The binder, an antibody Fv, covers a strongly charged surface: a helix studded with acids and arginines, flanked by loops and a strand edge. The target is a metallophosphoesterase family protein from Vulcanisaeta, and the sequence shown may be one domain of it. All structures and effects here were worked out by computer from modelled interfaces; none was measured in an experiment.

Target: MVARILATADIHSPKYFPRFREAVKGLGRFDAIFIAGDLMKEGKIEGLKILINELKKLSDTIIAVPGNEEYDEVMPRARELDVIKWLDDDVIKLTINDVTLRIIGSKGSLERPTTWQLKHIPHITDTYRRRVEWLKKTINSSRELTILLMHYTPTFKTLQGEDQGFGRVLGGLGI
Starting design: VH: QVQLKESGPGLVAPSQSLSITCTVSGFSLTDYDVHWVRQPPGKGLEWLGVIYYNGDKDYNSALMSRLSINRDNSKSQVFLKLNSLQTDDTAIYYCARVEKGTPGAFAYWGQGTLVTVSA VL: DIQMTQSPASLSASVGETVTITCRASENVNNKLAWYQHKQGKSPQLLVYNKLYRLEGVPSRFSGSGSGTQFSLKINSLQPEDFGSYYCQHYYKYPLTFGGGTKLEIK

Computed backbone of the complex, before any changes:
Amino acid sequence: MVARILATADIHSPKYFPRFREAVKGLGRFDAIFIAGDLMKEGKIEGLKILINELKKLSDTIIAVPGNEEYDEVMPRARELDVIKWLDDDVIKLTINDVTLRIIGSKGSLERPTTWQLKHIPHITDTYRRRVEWLKKTINSSRELTILLMHYTPTFKTLQGEDQGFGRVLGGLGI
Amino acid sequence: QVQLKESGPGLVAPSQSLSITCTVSGFSLTDYDVHWVRQPPGKGLEWLGVIYYNGDKDYNSALMSRLSINRDNSKSQVFLKLNSLQTDDTAIYYCARVEKGTPGAFAYWGQGTLVTVSA
Amino acid sequence: DIQMTQSPASLSASVGETVTITCRASENVNNKLAWYQHKQGKSPQLLVYNKLYRLEGVPSRFSGSGSGTQFSLKINSLQPEDFGSYYCQHYYKYPLTFGGGTKLEIK
């Protein structure tokens, strides 16, 4: 039994939405869609609504992590639209064709915050540190088949002992 | 500097409508959402609704049949209207804004305006 | 809607004591949780956001903690200015909702 999964990122809707629509044209429906951040341009909900209208045609199960363009202030509204399951340092279980997957979703961490992040985001260094500790603990809490959906990839040093259960989706991938 | 200030009628009769104006300075209404919160006497805080930077709105479902939020961007004003007033609509009414990077947490509040609904 | 259940509803304590106020969400709010202080005659003041980050200028005796659906605000070594009401609030999705409040009174 084969599952059809769409994995993508960085659509920046509406900017690259025409390219996304052309790319998925004629592919039919997917069992799930995973999006590794930057769904909308500059935190504008209008771009997300455009993308959602297309995503609904492609799958009933749409899972995403926030990226750089998903500004924190827009996210309560994005979640209210109730089409995308957002994973913001969160875990869900999903069953596709009798296979249960554990999906860990996070924006991720850079090894060093950018200069802009240090200047403009309070507590960003602590946020990244706590996120890495949470990711390590969560990854190690189970040997279940796991997908790690992330906008920023952690270093492989932090994942080296757990390579068998993660690192399978770290960006946009097609089947 | 970010400031918000509410202006309301003080005393209003039941069954009438309440209108409150939030005048903002230090930011543009086309860049930030503005929220409304109230506190009835001796009770807790209740979120009423929001007008988004693009003019879209969301309301607390308990009030949405009676509540409307509008704005005038050129006057830097947001308007709260609550129809069919009841005595339990007596409250201090606040407008509030978040700081970017701290979503949904209200770092900026007006001083509040007391509205009393009484015969 | 996400319900926020706050306890205790009122609390009496002396200056110098340590108190803890708790807040339970009816569903996971993904750490999108804030704490406010509200003194009579004043506007609410944000203390803590994202469960554990103090707003600049908030004294270090205030600390937030918790996970999932259970959250706490701890006030170490109470000062006279700390008496008043405290509210938790989630901002995970709309509608935004507040806890019922905790009135902290001097013993």

Prefixes H: and L: mark the binder's heavy and light chains; residues without a prefix belong to the target. Antibody numbering is sequential along each chain.

In the starting model, H:Tyr53 and H:Asn54 reach Lys44 to Glu46, while H:Asp56 forms salt bridges with Lys49 and Arg77. L:Lys32 pairs with Asp88, and L:Tyr94 packs against Pro76, Arg77 and Glu80. Each candidate below edits the working design, the best so far. Try to guess each answer before reading the solution.

Candidate 1: CDR-H2 and CDR-L3

Problem: What happens to binding in the H:Y53Q / L:Y91H / L:Y94S variant?

Solution: It likely goes down, and by a lot, so the working design stays. H:Tyr53 had packed on Lys44 and hydrogen-bonded to Glu46 and the backbone of Ile45; L:Tyr94 covered Pro76, Arg77 and Glu80. L:Tyr91 made only slight contact. The variant's pose is too uncertain to read new contacts. Losing broad aromatic surface may be part of the cost, though the edits can't be separated.

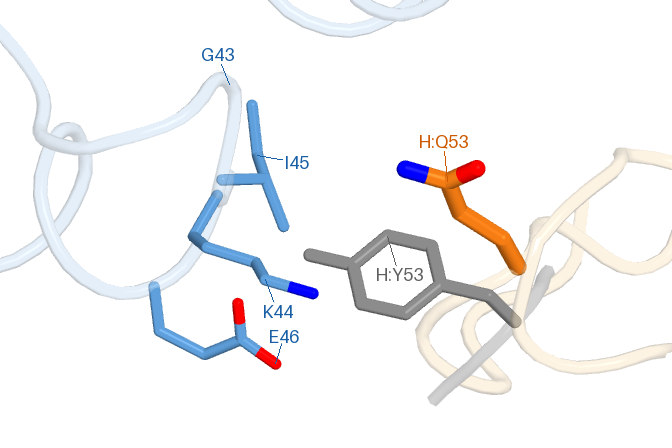
Close-up of H:Y53Q laid onto the earlier design's pose, with the old side chain in gray, the new one in orange and target residues Gly43, Lys44, Ile45 and Glu46 in blue. Only one of the repeated predictions is pictured each time, with dashes for its possible hydrogen bonds; the text goes by what most predictions agree on, which may be fewer bonds.

Candidate 2: CDR-H1 and CDR-H3

Problem: Is binding lost with H:D33L / H:K100P?

Solution: No, it's gained, the model predicts, and both edits carry forward. H:Asp33 and H:Lys100 had only grazed Glu73. Now H:Leu33 packs against Glu73 and H:Pro100 against Pro122. H:Tyr52 and H:Tyr53 also move onto Glu73, giving up contacts at Lys44 and Glu46. Removing an acid that sat near acidic Glu73 probably helps, but the two edits came together.

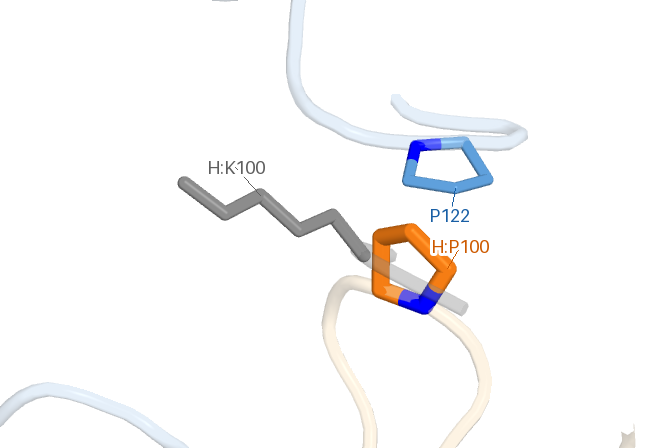
Close-up of H:K100P beside target residue Pro122, with the old binder laid onto the new pose.

Candidate 3: CDR-H2, CDR-L2 and CDR-L3

Problem: Is H:Y52W / L:Y53N / L:K93S harmful or helpful?

Solution: Neither, apparently: predicted binding is about the same, and the edits are not kept. H:Trp52 loses the hydrogen bond to Glu73's backbone but packs on Ile45, Val74 and Arg77. L:Asn53 stays on His123 and swaps a hydrogen bond to Asp126 for one to Arg130. L:Ser93 gives up a salt bridge with Asp82 and packing on Arg79 and Glu80. The pose shifts, returning H:Tyr53 to Lys44, Ile45 and Glu46, so gains may offset losses.

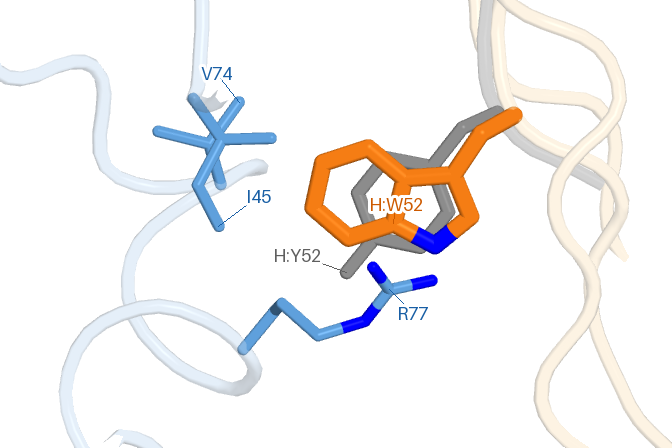
Close-up of H:Y52W near target residues Ile45, Val74 and Arg77, with the old binder laid onto the new pose.

Candidate 4: CDR-H1, CDR-H2 and CDR-L3

Problem: Real talk, is H:L33D / H:Y52P / L:K93A bad news for binding?

Solution: Yes, binding is predicted to suffer badly, and the working design stands. H:Leu33 had packed on Glu73, H:Tyr52 on Glu73 and Arg77, and L:Lys93 had bridged to Asp82. No trustworthy pose emerges for the variant. H:Asp33 would bring back an acid near Glu73, a likely handicap, but the blame can't be divided among three edits.

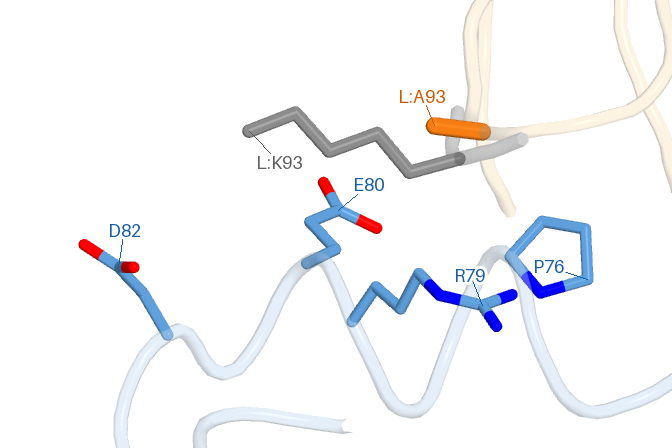
Close-up of L:K93A with target residues Pro76, Arg79, Glu80 and Asp82.

Candidate 5: CDR-H3, CDR-L2 and CDR-L3

Problem: What happens to binding in the H:G101E / L:L52E / L:Y94F variant?

Solution: It likely goes down, by a large margin, so nothing is carried forward. Yet H:Glu101 gains packing on Ile121 and Pro122, and L:Phe94 keeps Pro76 and Arg77 while adding Glu80. Against that, L:Glu52 only grazes Arg130, where L:Leu52 had packed, and H:Tyr52 and H:Tyr53 come away from Glu73. These contacts don't single out a cause.

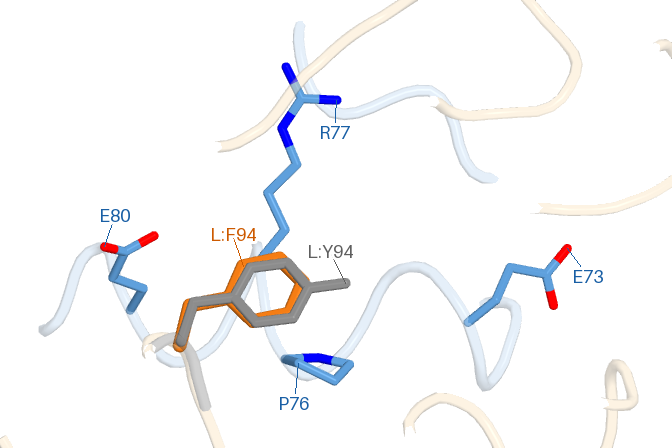
Close-up of L:Y94F with target residues Glu73, Pro76, Arg77 and Glu80.

Candidate 6: CDR-H1 and CDR-H2

Problem: Is binding lost with H:L33T / H:D56E / H:D58Q?

Solution: Yes, binding declines sharply in the prediction, and the edits are dropped. H:Thr33 merely brushes Glu73, where H:Leu33 had packed. H:Glu56 keeps its salt bridge with Arg77 but not its packing there. H:Gln58 trades a salt bridge with Arg77 for hydrogen bonds to Arg77 and Glu80. Threonine's smaller, more polar side chain may cover Glu73 less well, but no edit is isolated.

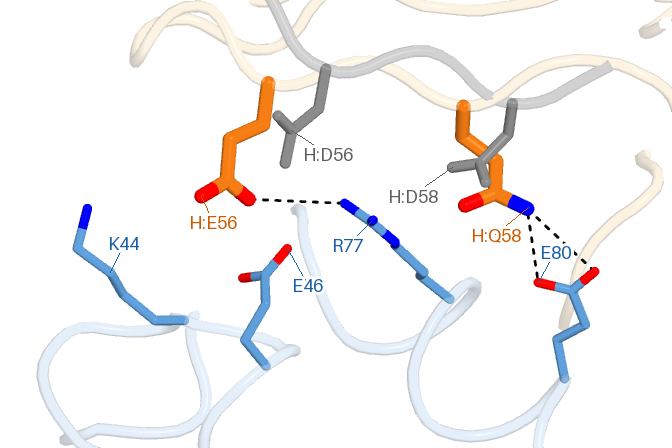
Close-up of H:D58Q and H:D56E with target residues Lys44, Glu46, Arg77 and Glu80.

Candidate 7: CDR-H2, CDR-L1 and CDR-L3

Problem: Is H:Y53Q / L:K32Y / L:Y92F harmful or helpful?

Solution: Harmful, apparently, with a large predicted drop; the working design is unchanged. H:Tyr53 had packed on Glu73, L:Lys32 had bridged to Asp88, and L:Tyr92 had packed on Arg79 while its backbone hydrogen-bonded there. The new pose is unreliable. One plausible cost is the positive charge opposite Asp88, which tyrosine can't replace.

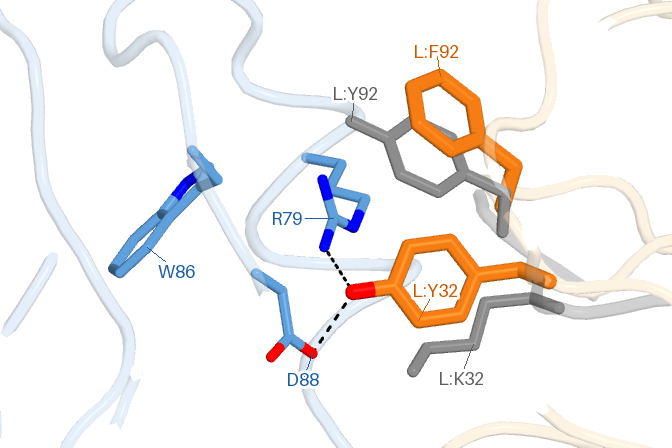
Close-up of L:Y92F and L:K32Y with target residues Arg79, Trp86 and Asp88.

Candidate 8: CDR-L1 and CDR-L3

Problem: Real talk, is L:K32S / L:Y92T / L:Y94S bad news for binding?

Solution: Yes, binding suffers heavily in the prediction, and the edits go no further. All three sites had been in use: L:Lys32 at Asp88, L:Tyr92 at Arg79, L:Tyr94 at Pro76 and Arg77. Again the model offers no dependable placement. Small serine and threonine side chains probably leave much of this surface uncovered, and the lysine's charge is gone too.

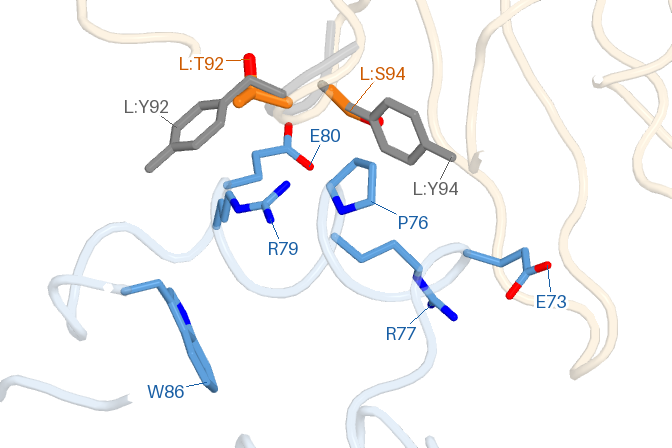
Close-up of L:Y94S and L:Y92T laid onto the earlier design's pose, with target residues Glu73, Pro76, Arg77, Arg79, Glu80 and Trp86.

Candidate 9: CDR-H2, CDR-L2 and CDR-L3

Problem: What happens to binding in the H:D58E / L:Y53R / L:Y91L variant?

Solution: It likely stays put, so the working design is retained. H:Glu58 preserves the salt bridge and packing with Arg77, as expected when one acid replaces another. L:Arg53 leaves His123 and Asp126 to pack on Thr127, and L:Leu91 still makes only light contact. H:Tyr52 and H:Tyr53 leave Glu73, but H:Tyr53 regains Lys44, Ile45 and Glu46.

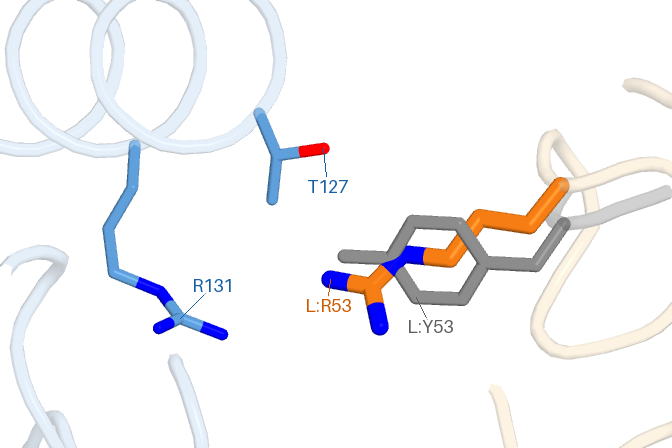
Close-up of L:Y53R near target residues Thr127 and Arg131, with the old binder laid onto the new pose.

Candidate 10: CDR-H3 and CDR-L3

Problem: Is binding lost with H:E99I / L:Y92W?

Solution: No, it's gained, according to the model, and both edits join the working design. H:Glu99 had no lasting contact; H:Ile99 packs on Pro122, one nonpolar side chain against another. L:Trp92 keeps the backbone hydrogen bond to Arg79 and packs on Asp88 as well as Arg79. Its larger aromatic surface may help, though this pair doesn't show which edit matters more.

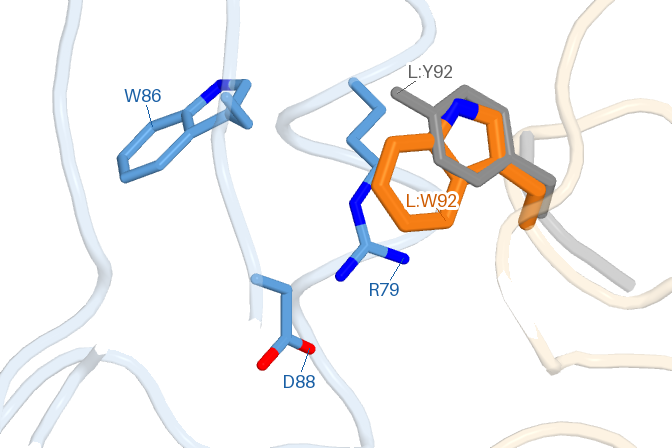
Close-up of L:Y92W with target residues Arg79, Trp86 and Asp88.

Candidate 11: CDR-H2, CDR-L2 and CDR-L3

Problem: Is H:D58H / L:Y53F / L:W92Y harmful or helpful?

Solution: Harmful, apparently: predicted binding falls, and the edits are set aside. H:His58 replaces the Arg77 salt bridge with a hydrogen bond to Glu80. L:Phe53 loses hydrogen bonds to Asp126 and Thr127 but packs on His123 and Arg130. L:Tyr92 no longer packs on Asp88. Any of these losses could contribute.

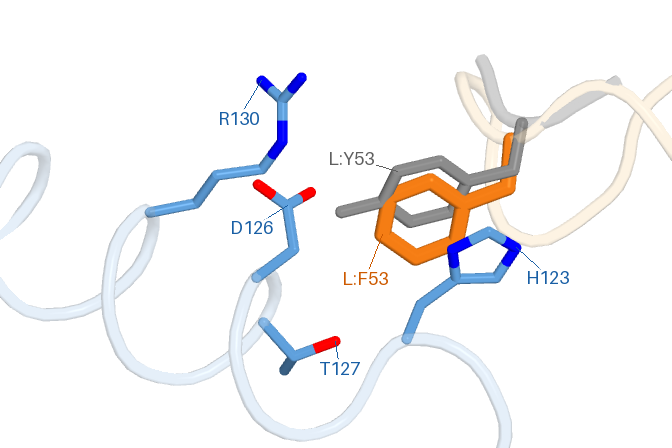
Close-up of L:Y53F, made alongside H:D58H and L:W92Y, with target residues His123, Asp126, Thr127 and Arg130.

Candidate 12: CDR-L2 and CDR-L3

Problem: Real talk, is L:Y53F / L:W92Y bad news for binding?

Solution: Yes, binding is again predicted to suffer, and the working design holds. H:Asp58 is intact this time, so its replacement isn't needed for a decline. L:Phe53 packs on His123, Asp126 and Arg130 without tyrosine's hydrogen bonds, while L:Tyr92 again loses Asp88. Less aromatic surface at L:92 is one possible reason.

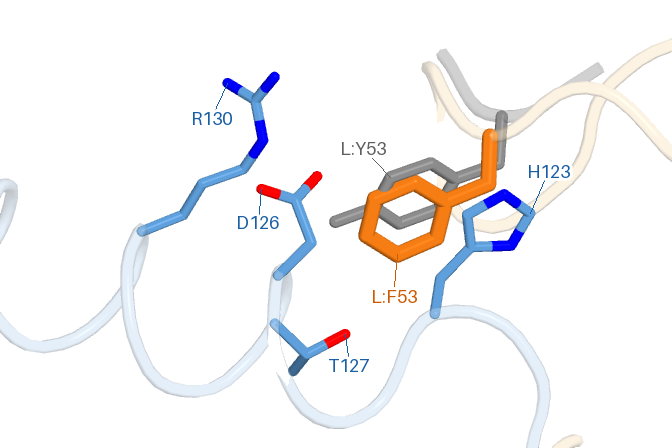
Close-up of L:Y53F, made alongside L:W92Y, with target residues His123, Asp126, Thr127 and Arg130.

Candidate 13: CDR-H3 and CDR-L2

Problem: What happens to binding in the H:G101I / H:P103W / L:L52Y variant?

Solution: It likely goes down, and steeply, so the edits are rejected. H:Pro103 had packed on Asp72, Glu73 and Pro76; H:Trp103 just skims Asp72 and Thr127. H:Ile101 has no lasting contact, and H:Ile99 loses Pro122. L:Tyr52 still packs on Arg130. Added bulk in CDR-H3 may disturb its fit.

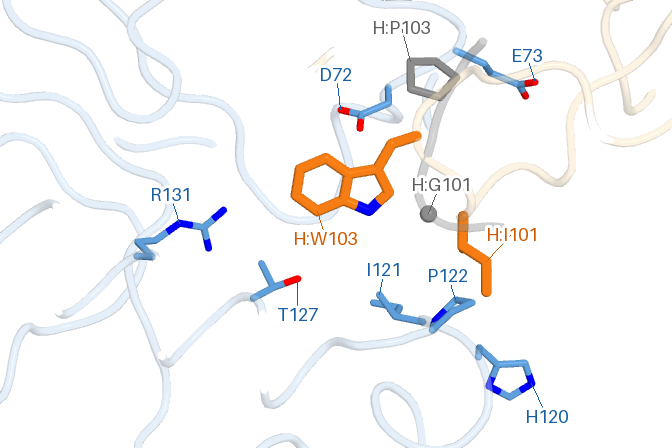
Close-up of H:P103W and H:G101I with target residues Asp72, Glu73, His120, Ile121, Pro122, Thr127 and Arg131.

Candidate 14: CDR-H2 and CDR-L2

Problem: Is binding lost with H:D58H / L:Y53F?

Solution: No, it's preserved, by prediction, though without a gain the working design stays. H:His58 again loses the Arg77 salt bridge, and L:Phe53 keeps only His123. Candidate 11 was this same pair plus L:W92Y, and it was predicted to be worse. That comparison points to L:Trp92 as worth keeping, perhaps for its larger aromatic surface.

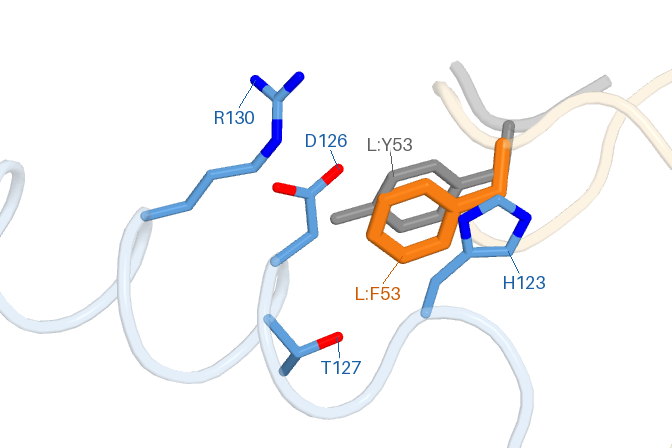
Close-up of L:Y53F, made alongside H:D58H, with target residues His123, Asp126, Thr127 and Arg130.

Candidate 15: CDR-L1, CDR-L2 and CDR-L3

Problem: Is L:N28A / L:L55E / L:Y94I harmful or helpful?

Solution: Helpful, apparently: binding is predicted to improve, and all three edits are adopted. L:Ile94 keeps the backbone hydrogen bond with Pro76 and the packing on Pro76, Arg77 and Glu80. L:Ala28 gives up a hydrogen bond to Asp90, and L:Glu55 has no lasting contact. Elsewhere, H:Tyr53 now packs on Tyr71. The contacts don't clearly explain the gain.

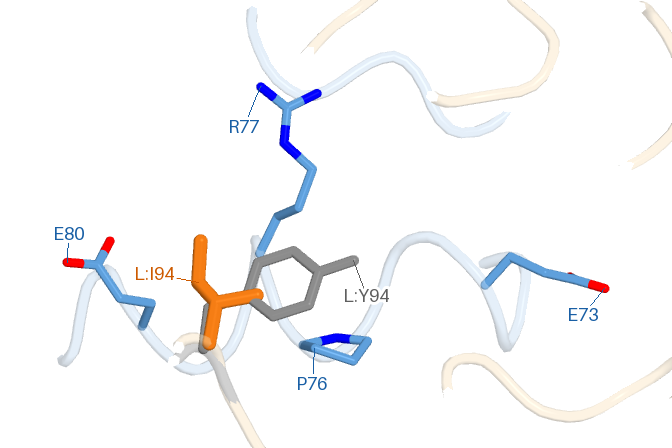
Close-up of L:Y94I with target residues Glu73, Pro76, Arg77 and Glu80.

Candidate 16: CDR-H2 and CDR-L3

Problem: Real talk, is H:Y52R / L:I94M bad news for binding?

Solution: Yes, binding suffers greatly in the prediction, and neither edit is kept. H:Arg52 still packs on Arg77 but sets like charges side by side, a likely penalty. H:Asp56 loses its salt bridge with Arg77 and ends up near acidic Glu46. L:Met94 keeps Pro76 and Glu80 but not Arg77.

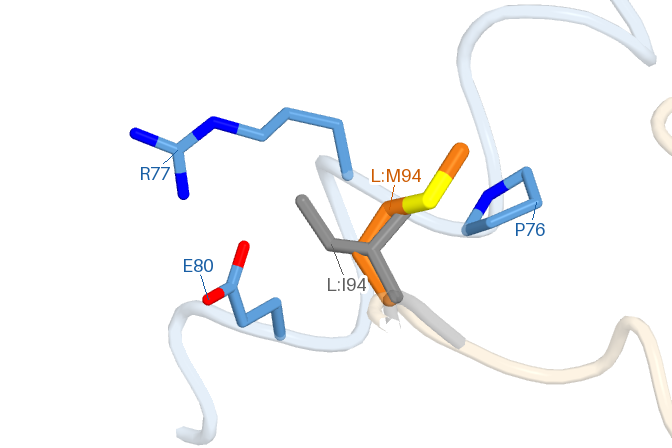
Close-up of L:I94M with target residues Pro76, Arg77 and Glu80.

The overall best is therefore the design from candidate 15, predicted to bind far better than the start.

Final design: VH: QVQLKESGPGLVAPSQSLSITCTVSGFSLTDYLVHWVRQPPGKGLEWLGVIYYNGDKDYNSALMSRLSINRDNSKSQVFLKLNSLQTDDTAIYYCARVIPGTPGAFAYWGQGTLVTVSA VL: DIQMTQSPASLSASVGETVTITCRASEAVNNKLAWYQHKQGKSPQLLVYNKLYREEGVPSRFSGSGSGTQFSLKINSLQPEDFGSYYCQHYWKIPLTFGGGTKLEIK

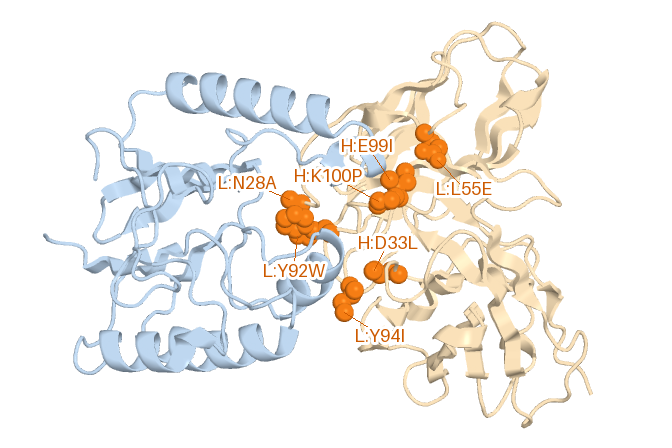
The whole final complex, with the target in pale blue, the binder in pale orange and the side chains that differ from the start as orange spheres.

What this target wants from a binder

The predictions favor matching charges across the helix and its flanks. Arg77 is met by acids at H:56 and H:58, and Asp88 by L:Lys32. Position H:58 has some latitude: glutamate and histidine each appeared in a variant that held level. Both replacements of L:Lys32 came in variants that fell badly, though always with other edits.

Between the charges, the predictions favor nonpolar and aromatic cover. Leucine at H:33 suits Glu73 better than an acid seems to, and H:Pro100 and H:Ile99 came in with gains near Pro122. A tyrosine at H:52 is a sound choice; tryptophan was tolerated, while proline and arginine came with large losses. Keep H:Tyr53, since both glutamine variants fell. Tryptophan at L:92 has the clearest support, and isoleucine works at L:94, where serine, phenylalanine and methionine all appeared in failing combinations. L:53 is forgiving: asparagine, arginine and phenylalanine each appeared in a variant that held level.

Best avoided are a positive charge at H:52 beside Arg77, an acid at H:33 beside Glu73, and bulk at H:101 or H:103. Most of these edits were tested in groups, so treat each lesson as a lead rather than a rule.